# Designing a minibinder for DDY91_00930

The target is the nucleoid-associated protein DDY91_00930 from a Planctomycetaceae bacterium.

Target sequence: MFKEIGKIAQAMKQAGELKGRMQEMQQKLQHVRVEGEACGGAVRVEMSGLLQVVDCQISPALAATGDADAIGRYVLLAVNQALDKARQAGADLMGQATEGLDLPGLSGLMGGK

Starting binder: SERALRRAELERRVARYLPEVERRSADIAQAFRDWAAGEFKPGMTAEEEFQEILNMISDLIDDSEEFLAEVAAEL

Co-folded model of the target and the binder:
Amino acid sequence: MFKEIGKIAQAMKQAGELKGRMQEMQQKLQHVRVEGEACGGAVRVEMSGLLQVVDCQISPALAATGDADAIGRYVLLAVNQALDKARQAGADLMGQATEGLDLPGLSGLMGGK
Amino acid sequence: SERALRRAELERRVARYLPEVERRSADIAQAFRDWAAGEFKPGMTAEEEFQEILNMISDLIDDSEEFLAEVAAEL
């Protein structure tokens, strides 16, 4: 009984540490800003580390062309570029947040390869 | 004796609870790996999934605190 209680208490302690690290990661990701662009910078998309688009700007010169299909394609390219950058930032922070954790049942996280 | 039976019952309850802590910890780890790989549940954003993982951790801690308090009260 006391060995099992000790294991439960240890798991709670490690879970609390993970929670704190994830809350820090969440704060960092919310403030991460990445930018995707297309058409030589005429389309710019800004995205957070939590994959939320926070701004989309289209240059007046491009808008004046009236070419909705081209503008749509450039927006898609800019969004996908921003997504790639944001996912890389998330992967980097994931490695930091999980480093050194020893929670029961977390072996899959640490040895997930 | 009645005392021995109560203790044996507490030991069985603790022995049943520990595997649930281990299982829930594994579920949290897998959810975090899925999140980092960009594998979100249909209809959920990355932010919503991240918050769900935090909630899973908080729930595990809260449930375990309540469980251990119950055990301590019955010793």
């Amino acid at each position: 009984m006391f060995k099992e209680i000790g294991k439960i208490a240890q798991a709670m302690k490690q879970a609390g540490e993970l929670k704190g690290r994830m809350q820090e990661m969440q704060q960092k990701l919310q403030h991460v800003r990445v930018e995707g662009e297309a058409c030589g910078g005429a389309v710019r998309v800004e995205m957070s580390g939590l994959l939320q688009v926070v701004d989309c700007q289209i240059s007046p010169a491009l808008a004046a062309t009236g070419d909705a299909d081209a503008i749509g394609r450039y927006v898609l390219l800019a969004v996908n570029q921003a997504l790639d950058k944001a996912r890389q930032a998330g992967a980097d922070l994931m490695g930091q947040a999980t480093e050194g954790l020893d929670l029961p049942g977390l072996s899959g996280l640490m040895g997930g390869k | 004796s009645e005392r021995a039976l109560r203790r044996a019952e507490l030991e069985r309850r603790v022995a049943r609870y520990l595997p649930e802590v281990e299982r829930r910890s594994a579920d949290i780890a897998q959810a975090f790996r899925d999140w980092a790989a960009g594998e979100f549940k249909p209809g959920m954003t990355a932010e919503e999934e991240f918050q769900e993982i935090l909630n899973m951790i908080s729930d595990l801690i809260d449930d375990s605190e309540e469980f251990l308090a119950e055990v301590a009260a019955e010793l």

However plausible, the structures and binding effects described here are computed, not measured.

## Step 1

Binder F32, in helix 1, lies against target M22, M94, T98 and L109, while S25 grazes the target's P104–L106 loop. In helix 2, A46 touches target L51 and S58 hydrogen-bonds to K19. What do S25A, F32Y, A46L and S58V do?

Result: Predicted affinity falls, so the starting design stays. V58 cannot keep the hydrogen bond, and Y32 brings a hydroxyl among hydrophobic side chains. Either could contribute.

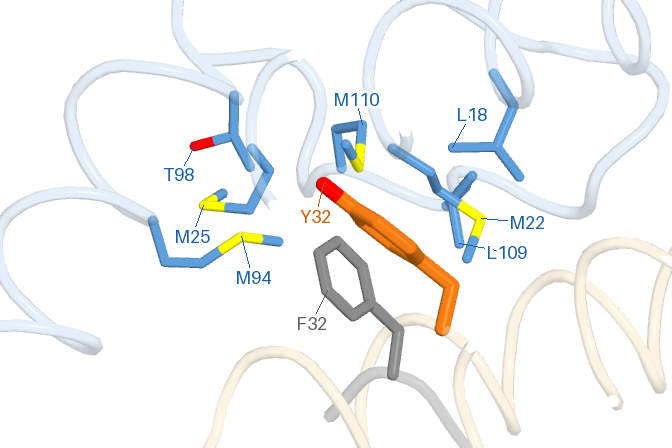
F32Y near target M22, M94 and L109, with the old side chain gray, the new one orange and target residues blue. Only one of the repeated predictions is pictured each time, with dashes for its possible hydrogen bonds; some don't hold up in repeat predictions, and the text doesn't count them.

## Step 2

Binder F32 faces the patch around target M94, and E47, in helix 2, touches target L50. How do the smaller side chains of F32V and E47S fare?

Result: The design is superior by the score, and both mutations carry forward. V32 keeps target M94 and L109, S47 keeps L50, and binder S25 and A29 gain contacts along target L103–G105. Less bulk may let helix 1 settle against that loop.

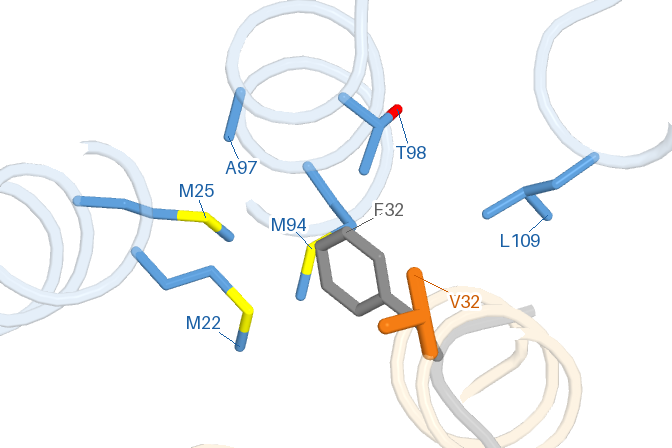
F32V beside target M22, M94, T98 and L109.

## Step 3

Along binder helix 1, E11 touches target M1, V21 meets I8 and E22 brushes P104. Binder F40, in the connecting loop, rests on target L51. What follows from E11K, V21A, E22Q and F40L?

Result: The set is predicted to be harmful and is dropped. All these contacts fade or vanish; alanine and leucine may be too short to cover target I8 and L51.

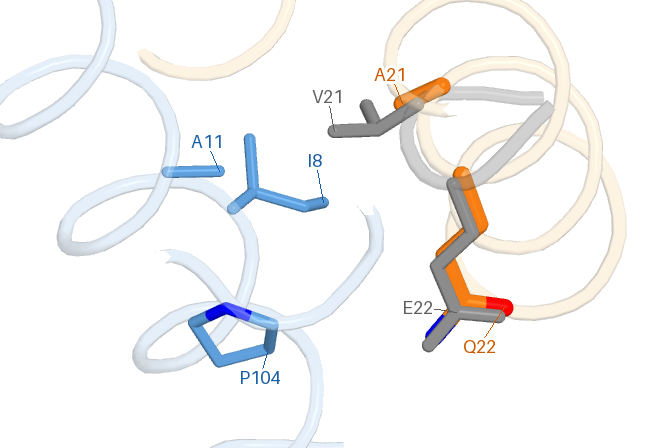
E22Q and V21A with target I8, A11 and P104.

## Step 4

Binder E11 and V21 touch target M1 and I8. In helix 2, E65 meets target M12, and L68 meets I5 and I8. What happens with E11N, V21T, E65Q and L68A?

Result: Predicted affinity falls. N11 gains a hydrogen bond to the target M1 backbone, but binder L18, T21 and A68 all lose I8. Uncovering that hydrophobic residue is a plausible cost.

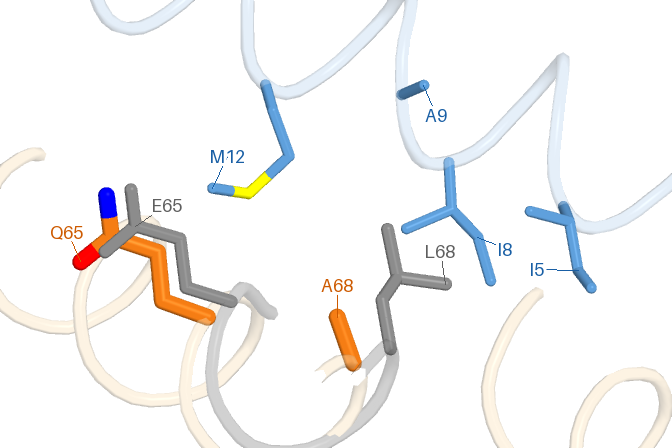
L68A and E65Q near target I5, I8 and M12.

## Step 5

Binder R33, in helix 1, hydrogen-bonds to the target G105 backbone and touches L109. F50, in helix 2, nestles among target M22, M25, Q26, L29 and M94. How do R33N and F50M compare?

Result: They are predicted to be harmless, but are not adopted. N33 bonds to the target L109 backbone instead. M50 keeps only M25 and Q26, yet may supply enough hydrophobic bulk.

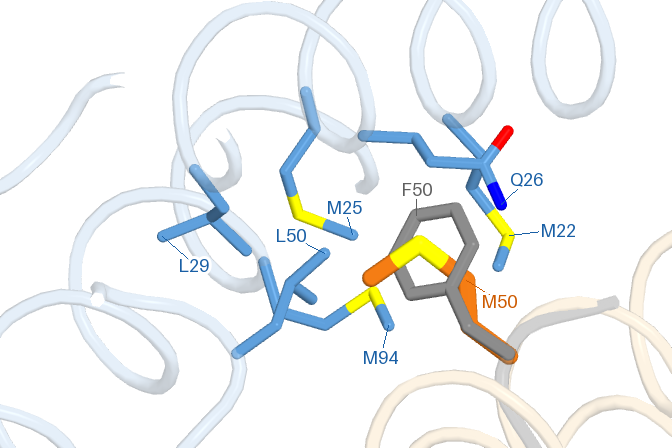
F50M among target M22, M25, Q26 and L29.

## Step 6

Binder E11 touches target M1, and F50 occupies the patch around target M22 and M25. What is the effect of E11K with F50G?

Result: Predicted affinity falls sharply. K11 still reaches M1, but G50 scarcely meets the target. Removing the ring probably leaves a gap that binder W35, despite new contacts with M22 and Q26, cannot fill.

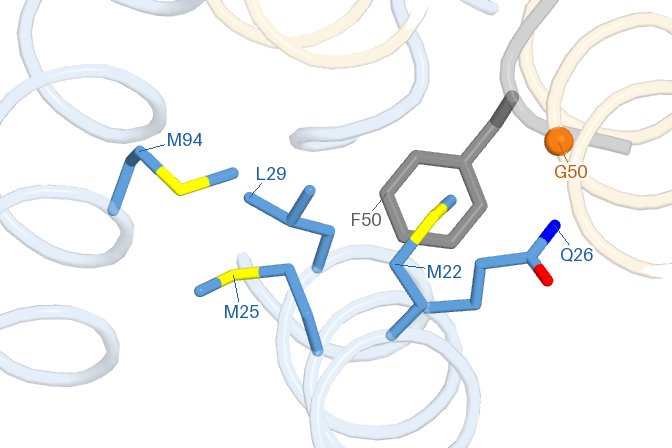
F50G facing target M22, M25, Q26 and M94.

## Step 7

In binder helix 1, R7 touches target M1, and W35 spans target M25, L29, G90 and M94. What do R7L and W35L bring?

Result: The pair is inferior by the score. L7 loses M1, and L35 merely skims target M22. Leucine may be too small to replace the broad ring, though neither mutation is tested alone.

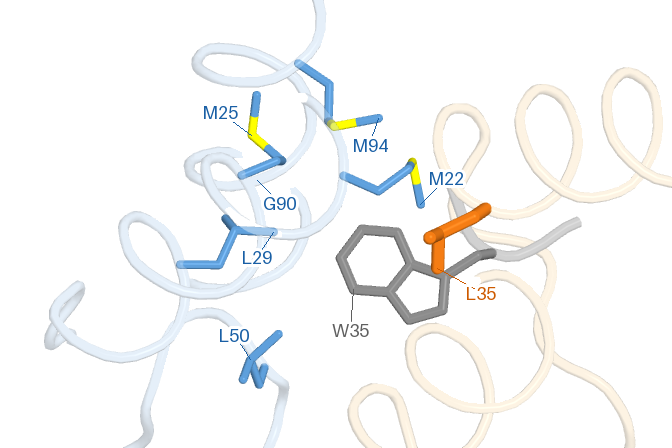
W35L near target M25, L29, G90 and M94.

## Step 8

Binder V32 touches target M94 and L109, one turn from W35 on target M25, L29, G90 and M94. How does the design respond to V32I and W35F?

Result: Predicted affinity is about level, and the best design so far stays. I32 adds target L18 and T98, while F35 retains L29 and M94. A smaller ring may suffice, or isoleucine may compensate for it.

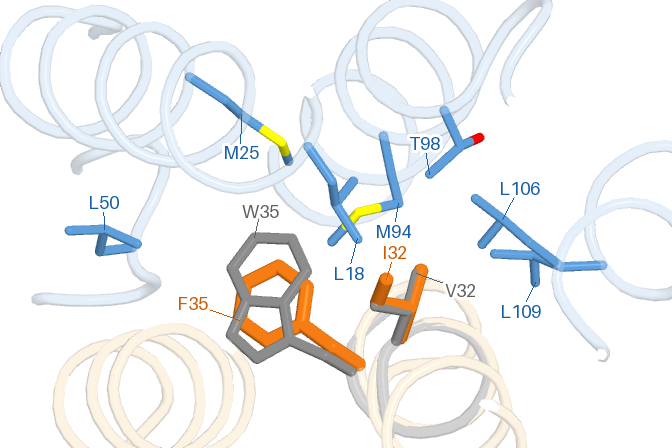
V32I and W35F with target L18, M94, T98 and L109.

## Step 9

Binder E11 touches target M1, F50 fills the M22 patch, neighboring Q51 hydrogen-bonds to target Q26, and L68 covers I5 and I8. What comes of E11N, F50Y, Q51A and L68D?

Result: The mutations are predicted to be harmless, and none is kept. Y50 preserves the ring's contacts and bonds to the target M22 backbone. A51 and D68 largely lose contact, so their former interactions are either dispensable or offset.

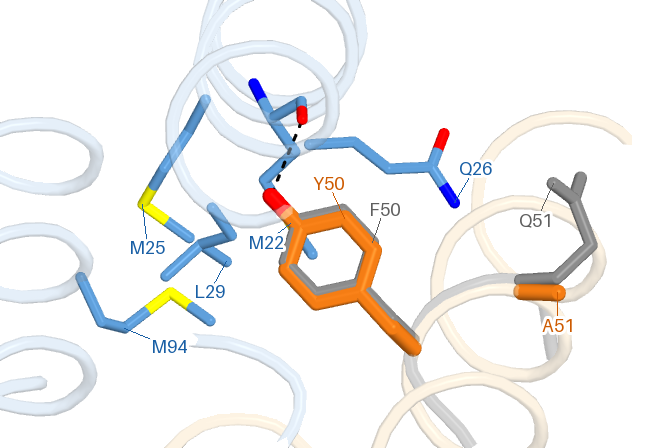
F50Y and Q51A beside target M22, M25 and Q26.

## Step 10

Binder A29, in helix 1, sits against target G105 and L106, and loop residue F40 against target L51. Where do A29K and F40M lead?

Result: Predicted affinity falls. Neither new residue holds a contact, and binder S25 and R33 lose interactions with the target loop. Lysine may be too long for such a close approach.

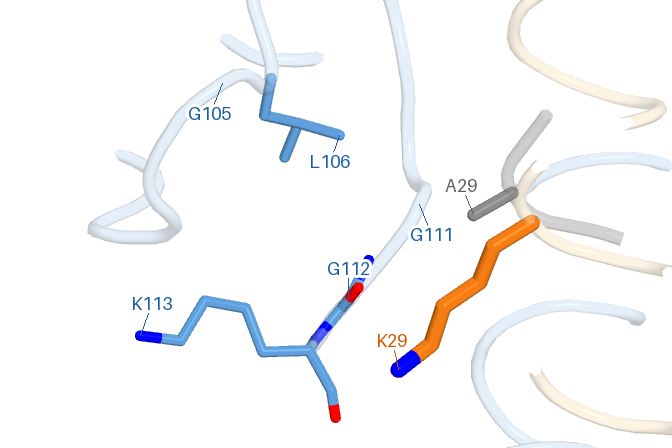
A29K near target G105 and L106.

## Step 11

Binder L18, in helix 1, lies across target E4, K7 and I8, while S64, in helix 2, touches target M12. What do L18D and S64N change?

Result: The design is about equal by the score and is not adopted. D18 loses I8 but forms a salt bridge with K7, as does binder E22, while N64 reaches I8. These gains may balance the lost packing.

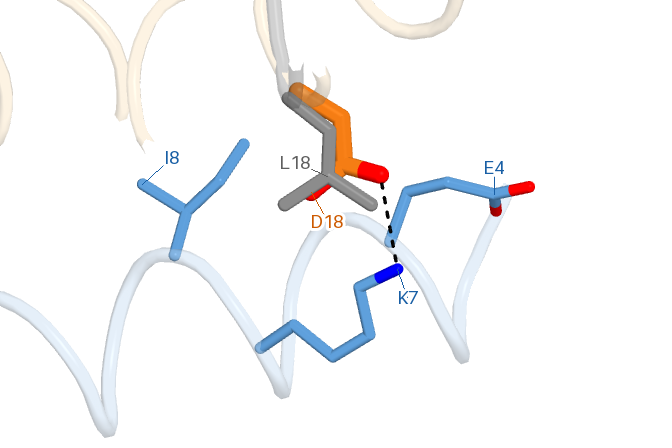
L18D with target E4, K7 and I8.

## Step 12

Binder F50 contacts the patch around target M22 and M25, and Q51 bonds to target Q26. How do F50S and Q51S perform?

Result: They are far inferior by the score. S50 hydrogen-bonds to Q26 but gives up the hydrophobic packing. Since step 9 tolerates losing the Q51 bond, the missing bulk at position 50 is the likelier cause.

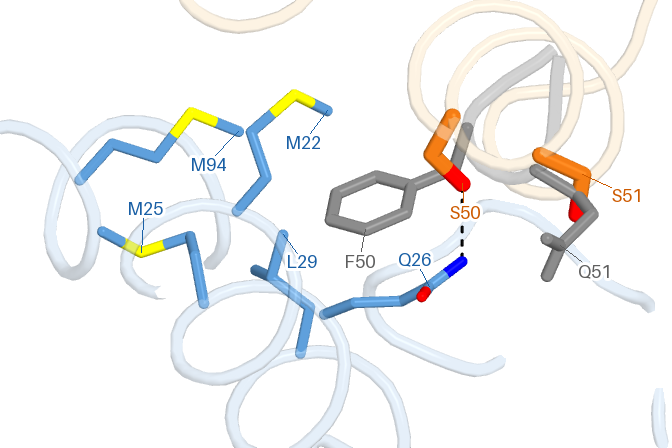
F50S and Q51S facing target M22, M25 and Q26.

## Step 13

Binder L18 touches target E4, K7 and I8. A29 meets target G105 and L106, R33 meets G105 and L109, and I61, in helix 2, meets A15. What is the outcome of L18K, A29S, R33L and I61L?

Result: Predicted affinity rises, and all four mutations join the best design so far. K18 keeps its neighbors, placing positive charge near target E4. S29 adds a hydrogen bond to the target P104 backbone, L33 retains L109, and L61 spreads across M12, A15 and G16. Any of these may contribute.

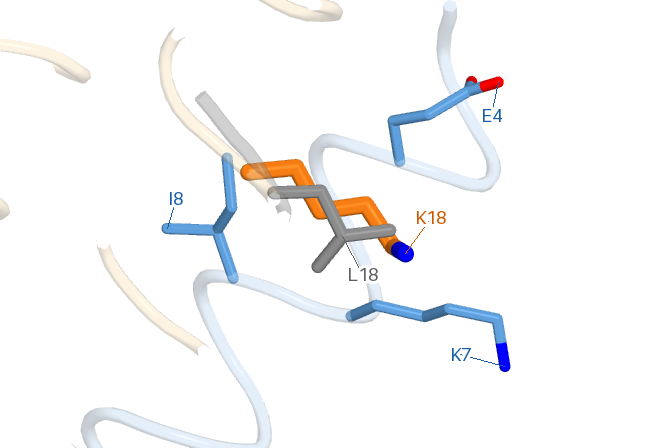
L18K beside target E4, K7 and I8.

## Step 14

Binder S29 bonds to target P104, and L33 touches L109. In helix 2, L54 rests on target K19, M22 and Q23, while V71 grazes I5. What about S29D, L33N, L54K and V71T?

Result: The set is predicted to be very harmful. D29 loses the backbone bond, N33 loses contact, and K54 trades K19 and Q23 for a bond to target Q26. Asparagine at 33 is tolerated in step 5, which points tentatively to the new charges at 29 and 54.

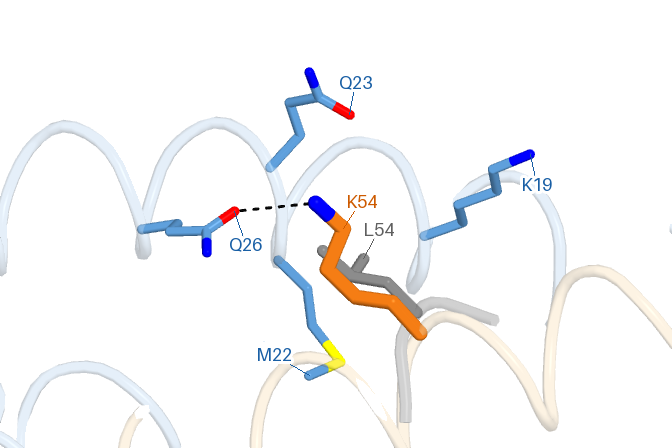
L54K among target K19, M22, Q23 and Q26.

## Step 15

Binder V32 now touches target M94 and L106, and I53, in helix 2, touches target M22. How do V32W and I53M fare?

Result: Predicted affinity falls steeply. W32 reaches target M22, M25 and M94, and M53 keeps M22, but helix 1 loses contacts with target I8 and P104. The large ring may wedge that helix away.

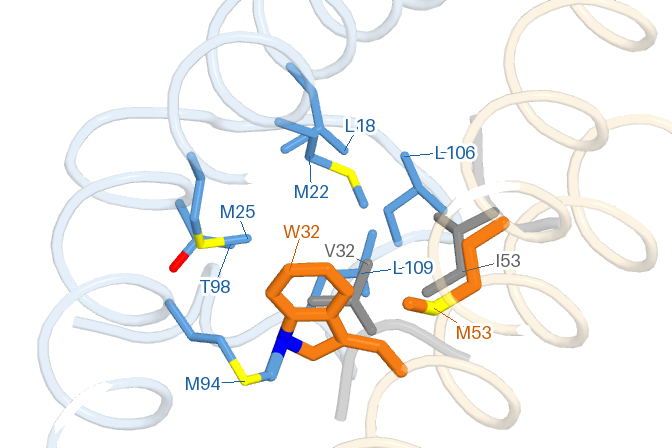
V32W and I53M near target M22, M25 and M94.

## Step 16

Binder K18 spans target E4, K7 and I8, and V21 also meets I8. A46 touches target L50 and L51, while L61 covers M12, A15 and G16. What do K18F, V21A, A46P and L61H do?

Result: The combination is inferior by the score. F18 keeps its contacts, but A21 loses I8, P46 retains only L51, and H61 only M12. Reduced hydrophobic coverage may be responsible.

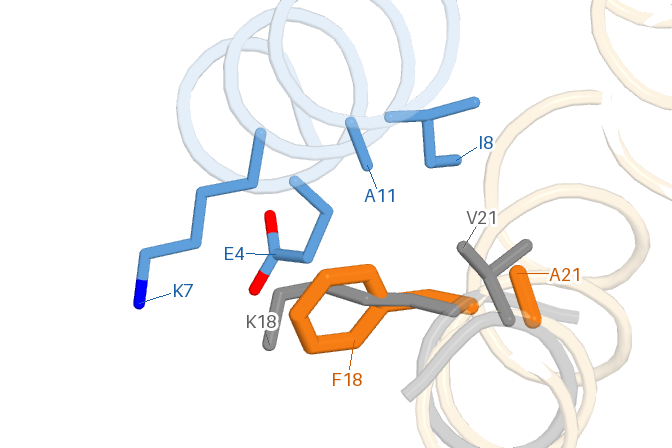
K18F and V21A with target E4, K7 and I8.

## Step 17

Binder S25 and S29 meet the target loop at P104, S58 bonds to target K19, and S64 touches M12. What follows from S25Y, S29T, S58W and S64Y?

Result: Predicted affinity falls greatly, and the binder sits differently. Y25 meets target L101, W58 extends to Q26, Y64 reaches L103 and L106, and T29 loses contact. The original arrangement probably lacks room for these rings.

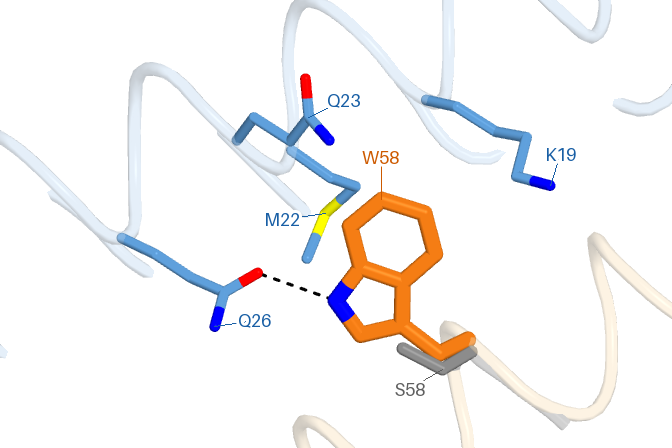
S58W near target K19, M22, Q23 and Q26, with the old binder laid onto the new pose.

## Step 18

In binder helix 1, A26 brushes target P104 and A36 touches M94 and M110. In helix 2, I53 meets target M22, and L68 meets I5, I8 and M12. How do A26F, A36G, I53R and L68I compare?

Result: They are far inferior by the score. The binder cannot be placed reliably, so contacts offer no explanation. Arginine might bury a charge beside M22, and glycine might loosen helix 1.

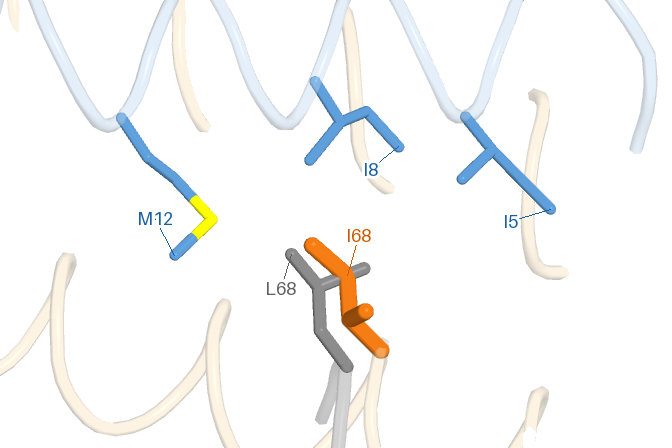
L68I with target I5, I8 and M12.

## Step 19

Binder V21 touches target I8, and I57, in helix 2, contacts target A15, L18 and K19. Binder A26 and E65 skim target P104 and M12, respectively. What happens with V21L, A26Y, I57W and E65V?

Result: The set is predicted to be strongly harmful. L21, Y26 and V65 all make contact, but W57 shifts toward target M22, and helix 1 loses contacts with target I5, M94 and L106. Added bulk may disturb the wider fit.

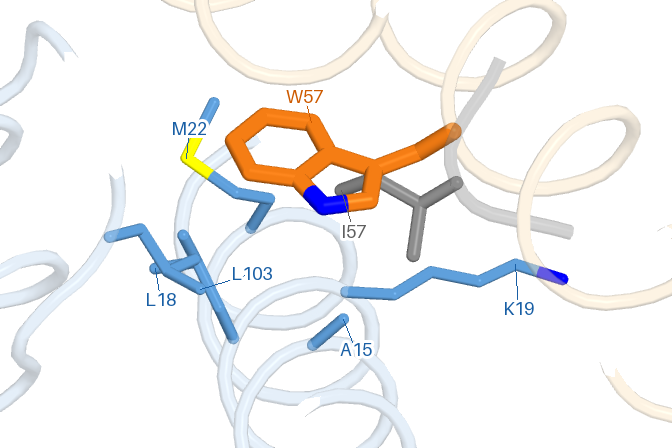
I57W among target A15, L18, K19 and M22.

## The final design and what this target wants

The overall best design comes from step 13 and carries L18K, A29S, F32V, R33L, E47S and I61L. It is far superior to the start by the score, with a confidently predicted interface.

Final binder: SERALRRAELERRVARYKPEVERRSADISQAVLDWAAGEFKPGMTASEEFQEILNMISDLLDDSEEFLAEVAAEL

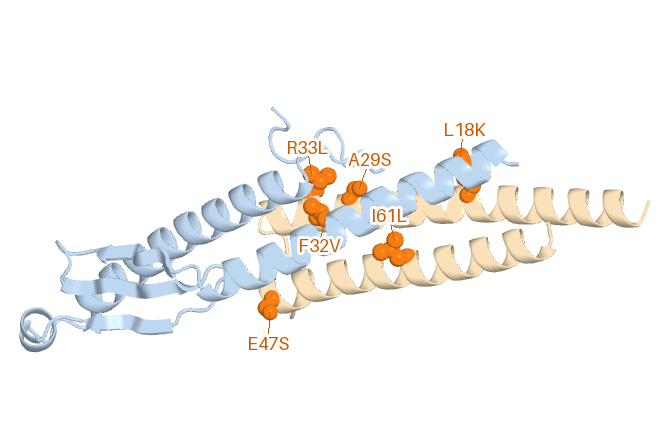
The final complex, with the target pale blue, the binder pale orange and side chains that differ from the start as orange spheres.

Because mutations always come in groups, preferences at single positions are inferences. The predictions favor a hydrophobic center on target M22, M25, L29 and M94, with F, Y or M at binder position 50, an aromatic at 35, and compact V or I at 32. They also favor retaining binder I53, L54 and I57 alongside.

Toward the edges, they favor binder V21 on target I8, F40 on L51, and L61 on M12 and A15. Small residues at binder 25 and 29 suit the target's P104–L106 loop, where S29 can bond to the backbone. Binder position 18, between target E4 and K7, accepts either charge.

The predictions argue against tiny side chains at binder 50, charges at 29, 53 or 54, and large rings at 32 or 57, where extra local contact appears to cost the fit elsewhere.